Side-chain swaps in a minibinder against a Paenibacillus DUF6794 protein

The target is a DUF6794 domain-containing protein from Paenibacillus.

Target sequence: MVNRKRFSSVEEAADHIIANDIDQSTRDHVLQLDRGELISLHFTLGMYVRNNYEVTITDDDPMFPTHPDDVSFKVLEEIHRKLKSDLYV

Starting minibinder sequence: MSERDRRRLERFERYKEKVKEAIDKVEELGYSPFLIKSVKNQLRIVERNMRLLRNGEPAPDAEEMLRDMERLFDSGYFEEFMNQ

Backbone model:
Amino acid sequence: MVNRKRFSSVEEAADHIIANDIDQSTRDHVLQLDRGELISLHFTLGMYVRNNYEVTITDDDPMFPTHPDDVSFKVLEEIHRKLKSDLYV
Amino acid sequence: MSERDRRRLERFERYKEKVKEAIDKVEELGYSPFLIKSVKNQLRIVERNMRLLRNGEPAPDAEEMLRDMERLFDSGYFEEFMNQ
Repeated sequence: MVNRKRFSSVEEAADHIIANDIDQSTRDHVLQLDRGELISLHFTLGMYVRNNYEVTITDDDPMFPTHPDDVSFKVLEEIHRKLKSDLYV
Repeated sequence: MSERDRRRLERFERYKEKVKEAIDKVEELGYSPFLIKSVKNQLRIVERNMRLLRNGEPAPDAEEMLRDMERLFDSGYFEEFMNQ
């Protein structure tokens, strides 16, 4: 993926995806899941995030840097948190 | 074709089958059209990389993609997902 859109934080990527990419049925699907069930999205929405976006974690541990799959999962967790939050109506 | 490329093709063939299984599963479970399309798009990307390798053309993302799919599909979470 030579020309993926870049984000400098998990929160920025999650905001973009919620506002621009996912449809209502996908929001409803995500809202029905608890945190322990989010791994079920790794094979669908996680691959989408991986294939379309490059997300940087600014406070990453230099000895144990976050794997790109783990970064995409952090984006999924943030999407879930924001959809569950009163910050998104 | 180089031995590296031949081994990459064997790896891609394995994960192509897992992606096909995932597509069937998300369709069975009634996932949203967006989520189903996301898995189908992964299949198209896998098939494109396999064509590049077979033709001796550059496939610059091939190893990164294979490592990502290995982490994803060789985990116990994929088995758990398929057993829903």

All structures and effects on binding described here are computed predictions, not laboratory measurements.

Does the binder swap Q42N confer improved recognition of the target? No, predicted recognition worsens. Gln42, in the binder's second helix, lies against target Met47 and hydrogen-bonds to target Asn51. The shorter asparagine keeps these contacts and adds a hydrogen bond to the backbone of target Phe43, while binder Glu64 comes to rest against target Arg50. The contacts do not explain the decline. The starting design remains the running best.

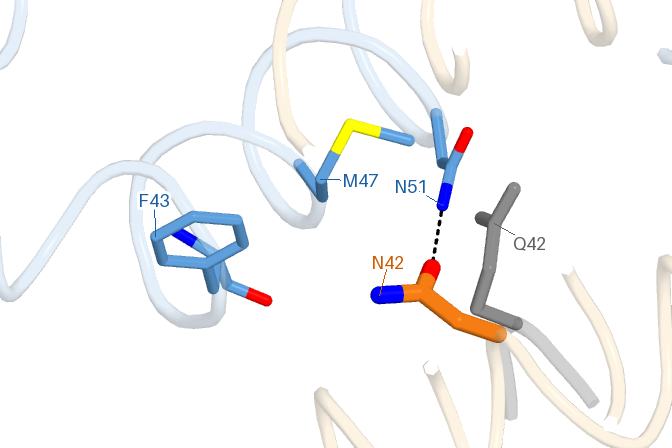
Q42N near target Phe43, Met47 and Asn51, with the old side chain in gray, the new one in orange and target residues in blue. Dashes in these pictures mark polar contacts in a single prediction; a bond that most other predictions lack is treated as absent in the text.

How does L72R change binding to the target? It severely erodes predicted binding and is dropped. Leu72, in the binder's third helix, nestles against target His42, Phe43 and Met47. The arginine candidate cannot be placed reliably on the target, so its contacts are unknown, but a long, charged side chain probably suits this largely nonpolar patch poorly.

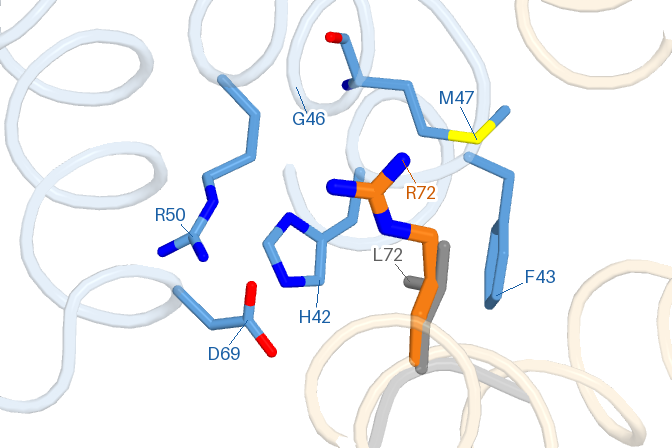
L72R overlaid on the earlier design's pose, near target His42, Phe43 and Met47.

What consequence would you predict for target engagement from S38Y/F78L? Probably much weaker engagement, so neither swap is kept. Binder Ser38, in the second helix, only grazes target Thr44 and Tyr48, while binder Phe78, in the fourth, rests on target Phe43. No dependable bound arrangement emerges for the candidate. Tyrosine may crowd the interface, or leucine may be a poor substitute for an aromatic ring, but the effects cannot be separated here.

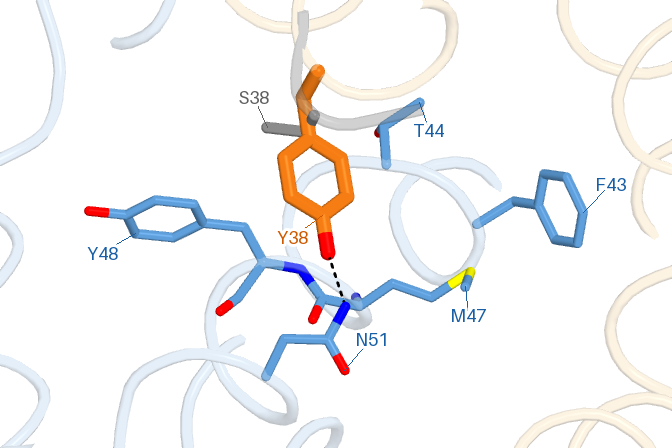
S38Y near target Thr44, Met47 and Tyr48.

If M65L/D68E were made, would binding to the target suffer? No, it is expected to hold steady. In the binder's third helix, Met65 brushes target Met1, whereas leucine finds no lasting partner. Binder Asp68 forms a salt bridge with target Arg50. Glutamate still touches that arginine but loses the bridge, and it stays close to the like-charged target Asp69. The bridge seems dispensable, at least in this pairing. The running best is unchanged.

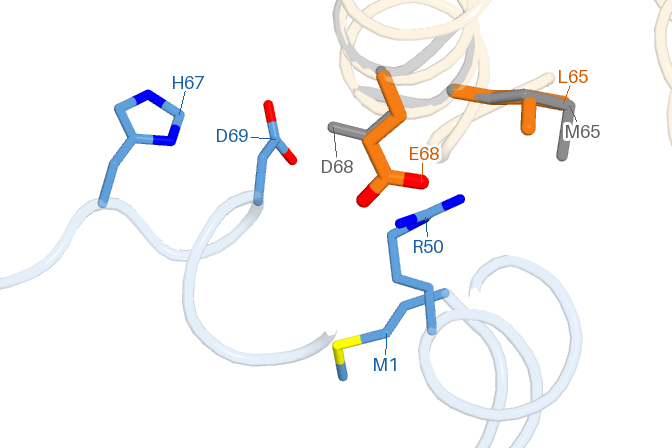
M65L/D68E near target Met1, Arg50 and Asp69.

Had S32H/R71T been made, would the binder hold the target more firmly? No, far less firmly in the prediction, and the pair is discarded. Ser32, in a binder loop, touches target Ser25 and hydrogen-bonds to target Thr26. Binder Arg71, in the third helix, hydrogen-bonds to target His67 and forms a salt bridge with target Asp69. The candidate's placement is too uncertain to reveal new contacts, and either swap could be responsible.

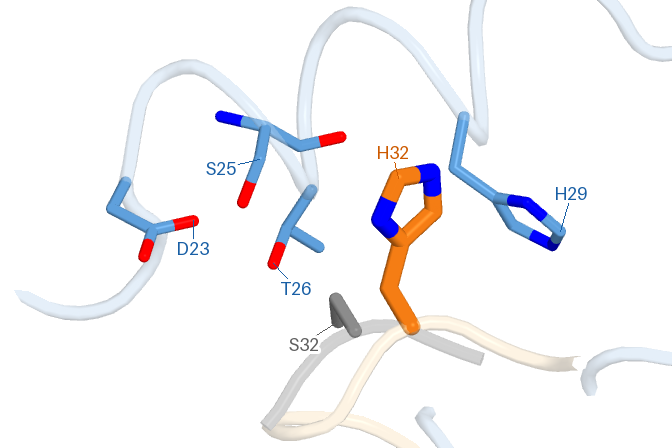
S32H near target Ser25, Thr26 and His29.

Does R71H confer improved recognition of the target? No; predicted recognition is essentially unaffected. Histidine lies against target His67 and Asp69, with a hydrogen bond to Asp69 replacing arginine's salt bridge. This suggests that the binder does not need a full positive charge here. The starting design is still the running best.

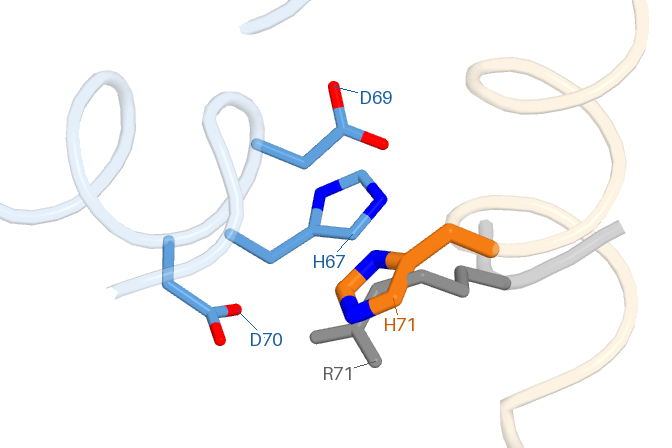
R71H near target His67, Asp69 and Asp70.

Briefly, how does S32P/I45L change binding to the target? It boosts predicted binding, and this candidate becomes the running best. Proline at binder position 32 gives up serine's hydrogen bond but fits against target Ser25, Thr26 and His29. Its ring also restricts the backbone, which may steady the loop. In the binder's second helix, Leu45 meets target Asn51 just as isoleucine does. Elsewhere, binder Glu64 gains a salt bridge to target Arg4, and binder Arg71 comes near the like-charged target Arg50. This candidate alone cannot show which swap helps.

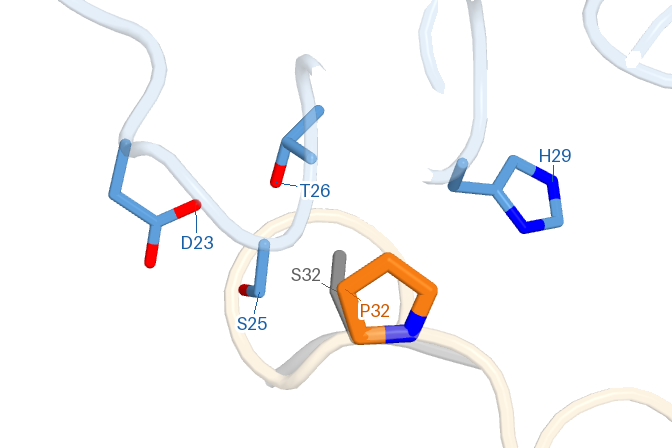
S32P near target Ser25, Thr26 and His29.

What would you expect L45A to do to target engagement? It is predicted to weaken engagement greatly, so the binder keeps Leu45. Alanine loses leucine's steady contact with target Asn51, presumably because it is too short to reach. Binder Tyr77 also parts from target Phe43, hinting at a wider shift. Binder Glu64 gains a salt bridge to target Arg50 and binder Arg71 is no longer close to that like charge, but these changes apparently do not compensate.

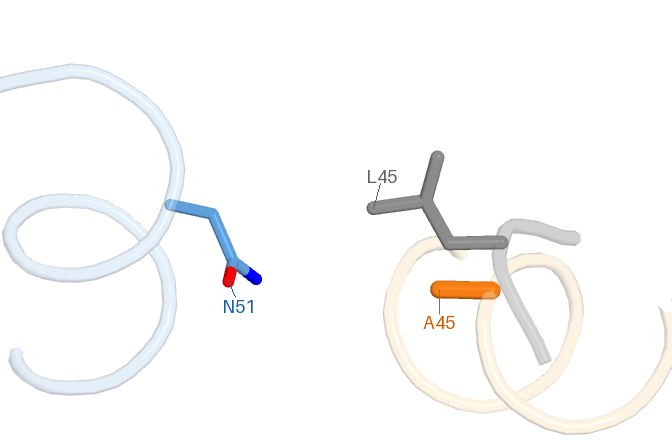
Binder swap L45A near target Asn51.

If S38A were made, would binding to the target suffer? No, modelled binding would actually improve, and Ala38 joins Pro32 and Leu45 in the running best. Like serine, alanine only skims target Thr44 and Tyr48, so direct contacts do not explain the gain. Alanine favors helices and carries no hydroxyl that needs a partner, either of which may help. Binder Arg71 also ceases to sit near target Arg50, possibly easing repulsion.

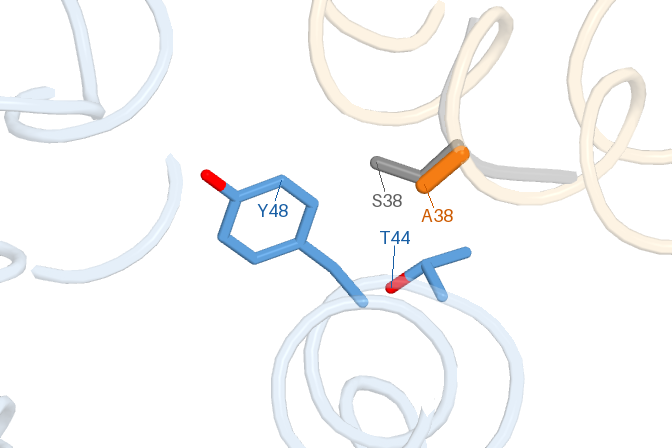
S38A near target Thr44 and Tyr48.

With R71I in place, would the binder hold the target more firmly? No, about as firmly as before, according to the prediction. In the running best, binder Arg71 touches target His67 and Asp69 and forms salt bridges with target Asp69 and Asp70. Isoleucine merely leans on Asp69. The bridges seem to bring little net benefit, perhaps because pairing charges means giving up their favorable contacts with water. The swap is not carried forward.

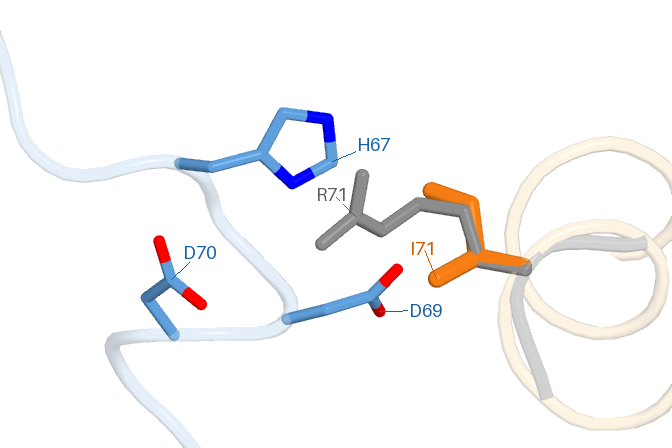
R71I near target His67, Asp69 and Asp70.

Does F78I confer improved recognition of the target? No, computed recognition worsens, and binder Phe78 stays. Isoleucine still touches target Phe43, and binder Tyr77 even gains a contact with target Ser40, so no missing contact accounts for the result. A flat aromatic ring may simply fit Phe43 better than a smaller, branched side chain does.

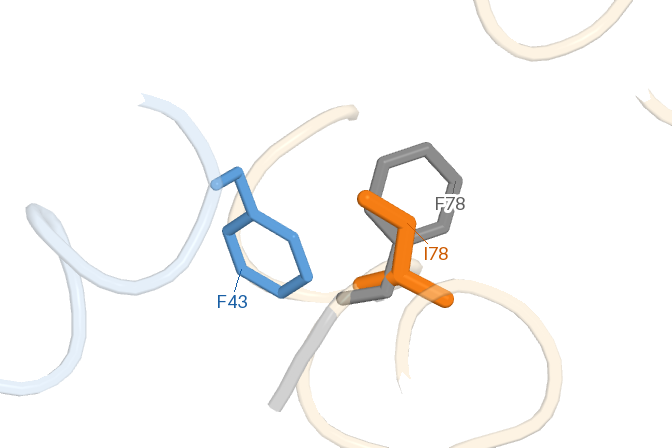
F78I near target Phe43.

In short, how does R71Y change binding to the target? It leaves predicted binding about as it is. Tyrosine lies along target His67, Asp69 and Asp70 and hydrogen-bonds to Asp70, in place of arginine's salt bridges. With histidine, isoleucine and tyrosine all tolerated, binder position 71 looks permissive. That casts suspicion on S32H in the earlier S32H/R71T pair, although threonine is untested alone. The running best retains Arg71.

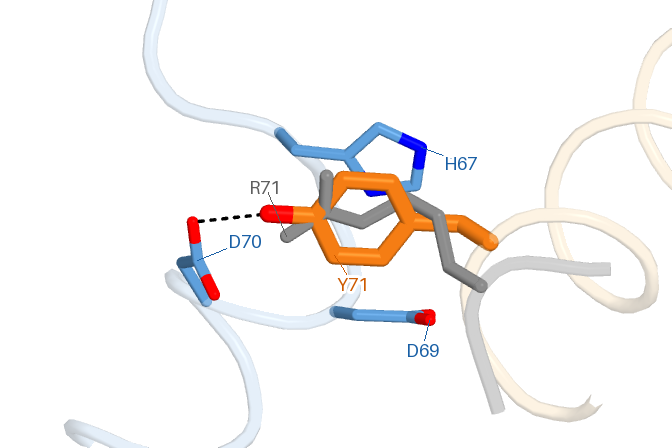
R71Y near target His67, Asp69 and Asp70.

What consequence would you predict for target engagement from P32S/P60A? Probably weaker engagement, and the pair is set aside. Serine at binder position 32 regains its hydrogen bond to target Thr26 and still touches target Ser25, but it loses proline's packing against target Thr26 and His29. Binder position 60, also in a loop, has no consistent target contact as either proline or alanine. The contacts point toward position 32, though P60A could affect the binder's own shape.

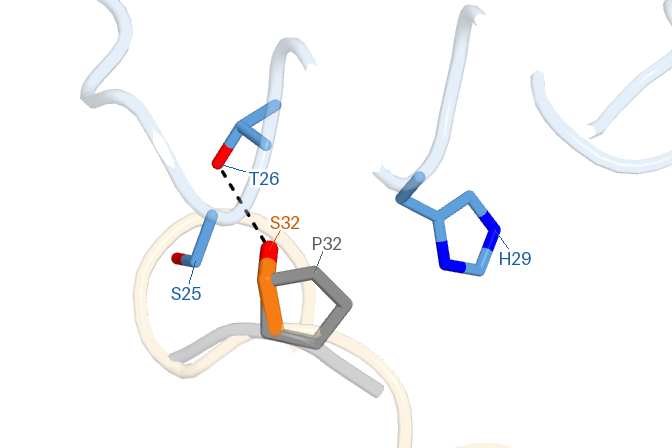
P32S near target Ser25, Thr26 and His29.

If F34M/L72Y were made, would binding to the target suffer? Yes, predicted binding would suffer badly, so the running best stands. Phe34, in the binder's second helix, sits against target Asp21, Ile22 and Tyr48. Methionine keeps those neighbors and also reaches target Thr26. Binder Tyr72 meets target His42, Phe43 and Met47 as leucine does, while binder Glu64 loses its salt bridge to target Arg4. Such similar contacts hardly explain so large a drop. Methionine's flexibility, or tyrosine's bulk and hydroxyl, may spoil the fit, but neither swap is isolated.

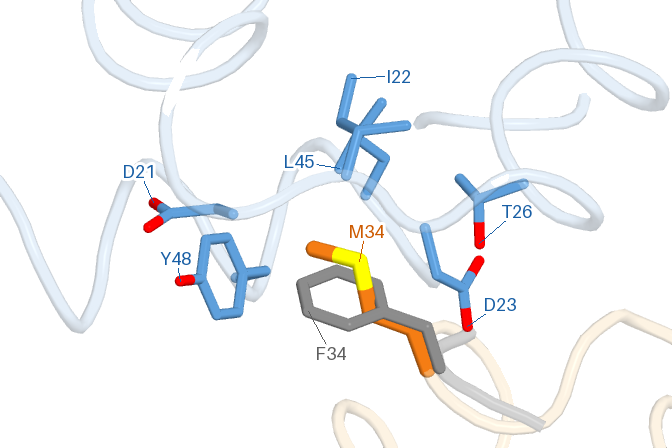
F34M near target Asp21, Ile22, Thr26 and Tyr48.

Had Y31Q/F34N been made, would the binder hold the target more firmly? No, it is modelled to hold far less firmly, and neither swap is adopted. The binder's loop residue Tyr31 rests on target His29 and Thr44, whereas glutamine hydrogen-bonds to Thr44 and the backbone of target Ser40. Binder Asn34 leaves phenylalanine's partners to touch and hydrogen-bond with target Asp23. Binder Leu35 loses target His29, while binder Val26, Val39 and Glu80 pick up target Thr44, Met47 and Ile39, respectively. The new hydrogen bonds apparently cannot replace the aromatic packing, though each swap's share is unknown.

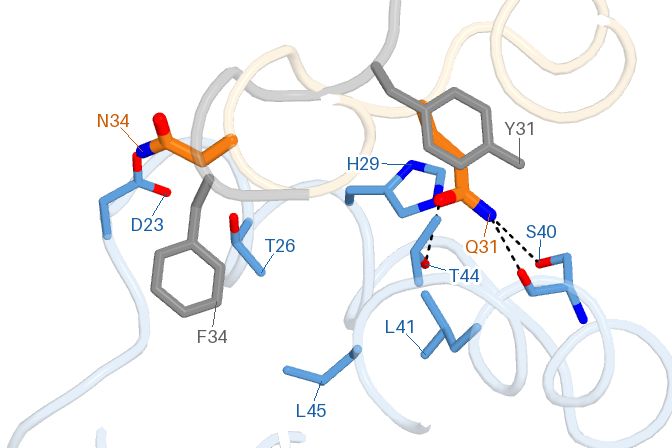
Y31Q/F34N near target Asp23, His29, Ser40 and Thr44.

Does P32S on its own confer improved recognition of the target? No, predicted recognition worsens, and binder Pro32 stays. Serine again trades packing against target Thr26 and His29 for a hydrogen bond to Thr26. As this is the only swap, it shows that proline itself is favored over serine in the running best, plausibly through a closer fit, a stiffer loop or both.

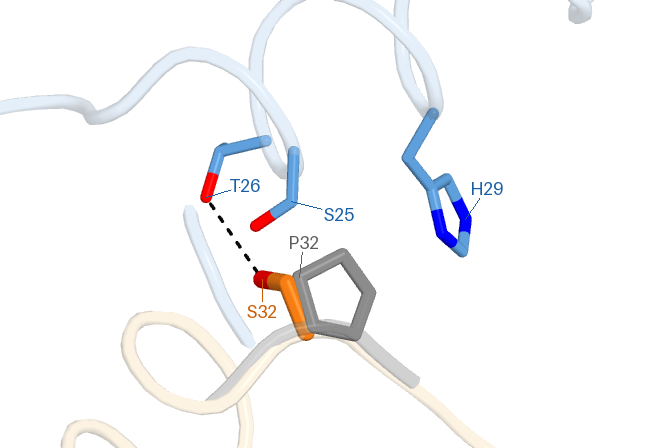
P32S near target Ser25, Thr26 and His29.

The best design overall carries S32P/S38A/I45L. It is predicted to bind far better than the starting design, and its interface is modelled with confidence.

Final sequence: MSERDRRRLERFERYKEKVKEAIDKVEELGYPPFLIKAVKNQLRLVERNMRLLRNGEPAPDAEEMLRDMERLFDSGYFEEFMNQ

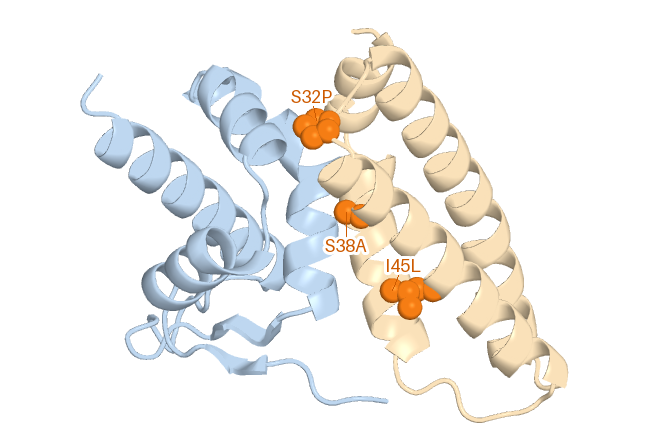
The whole final complex, with the target in pale blue, the binder in pale orange and the side chains that differ from the start as orange spheres.

The predictions favor a binder that covers this target with well-fitted nonpolar and aromatic side chains. Binder Leu72, Phe73, Tyr77, Phe78 and Phe81 gather around target Phe43, with leucine preferred over arginine at 72 and phenylalanine over isoleucine at 78. Binder Tyr31, Pro32, Phe34, Leu35 and Val39 cover the surface that includes target Ile22, Thr26, His29, Thr44 and Tyr48. On this side of the binder, the predictions favor proline at 32, a small alanine at 38 and glutamine at 42, facing target Met47 and Asn51. Binder position 45 appears to need more bulk than alanine, although Leu45 is not among the final complex's main contacts and has no demonstrated advantage over isoleucine.

Binder Glu64, Asp68 and Arg71 supply salt bridges, but position 71 accepts quite different side chains and 68 appears to tolerate glutamate. The predictions argue against placing a positive charge at binder position 72, shortening 42 or 45, or returning 32 to serine. On the evidence of paired swaps only, they also caution against bulky rings at 32, 38 or 72, and against giving up the aromatic side chains at 31 and 34.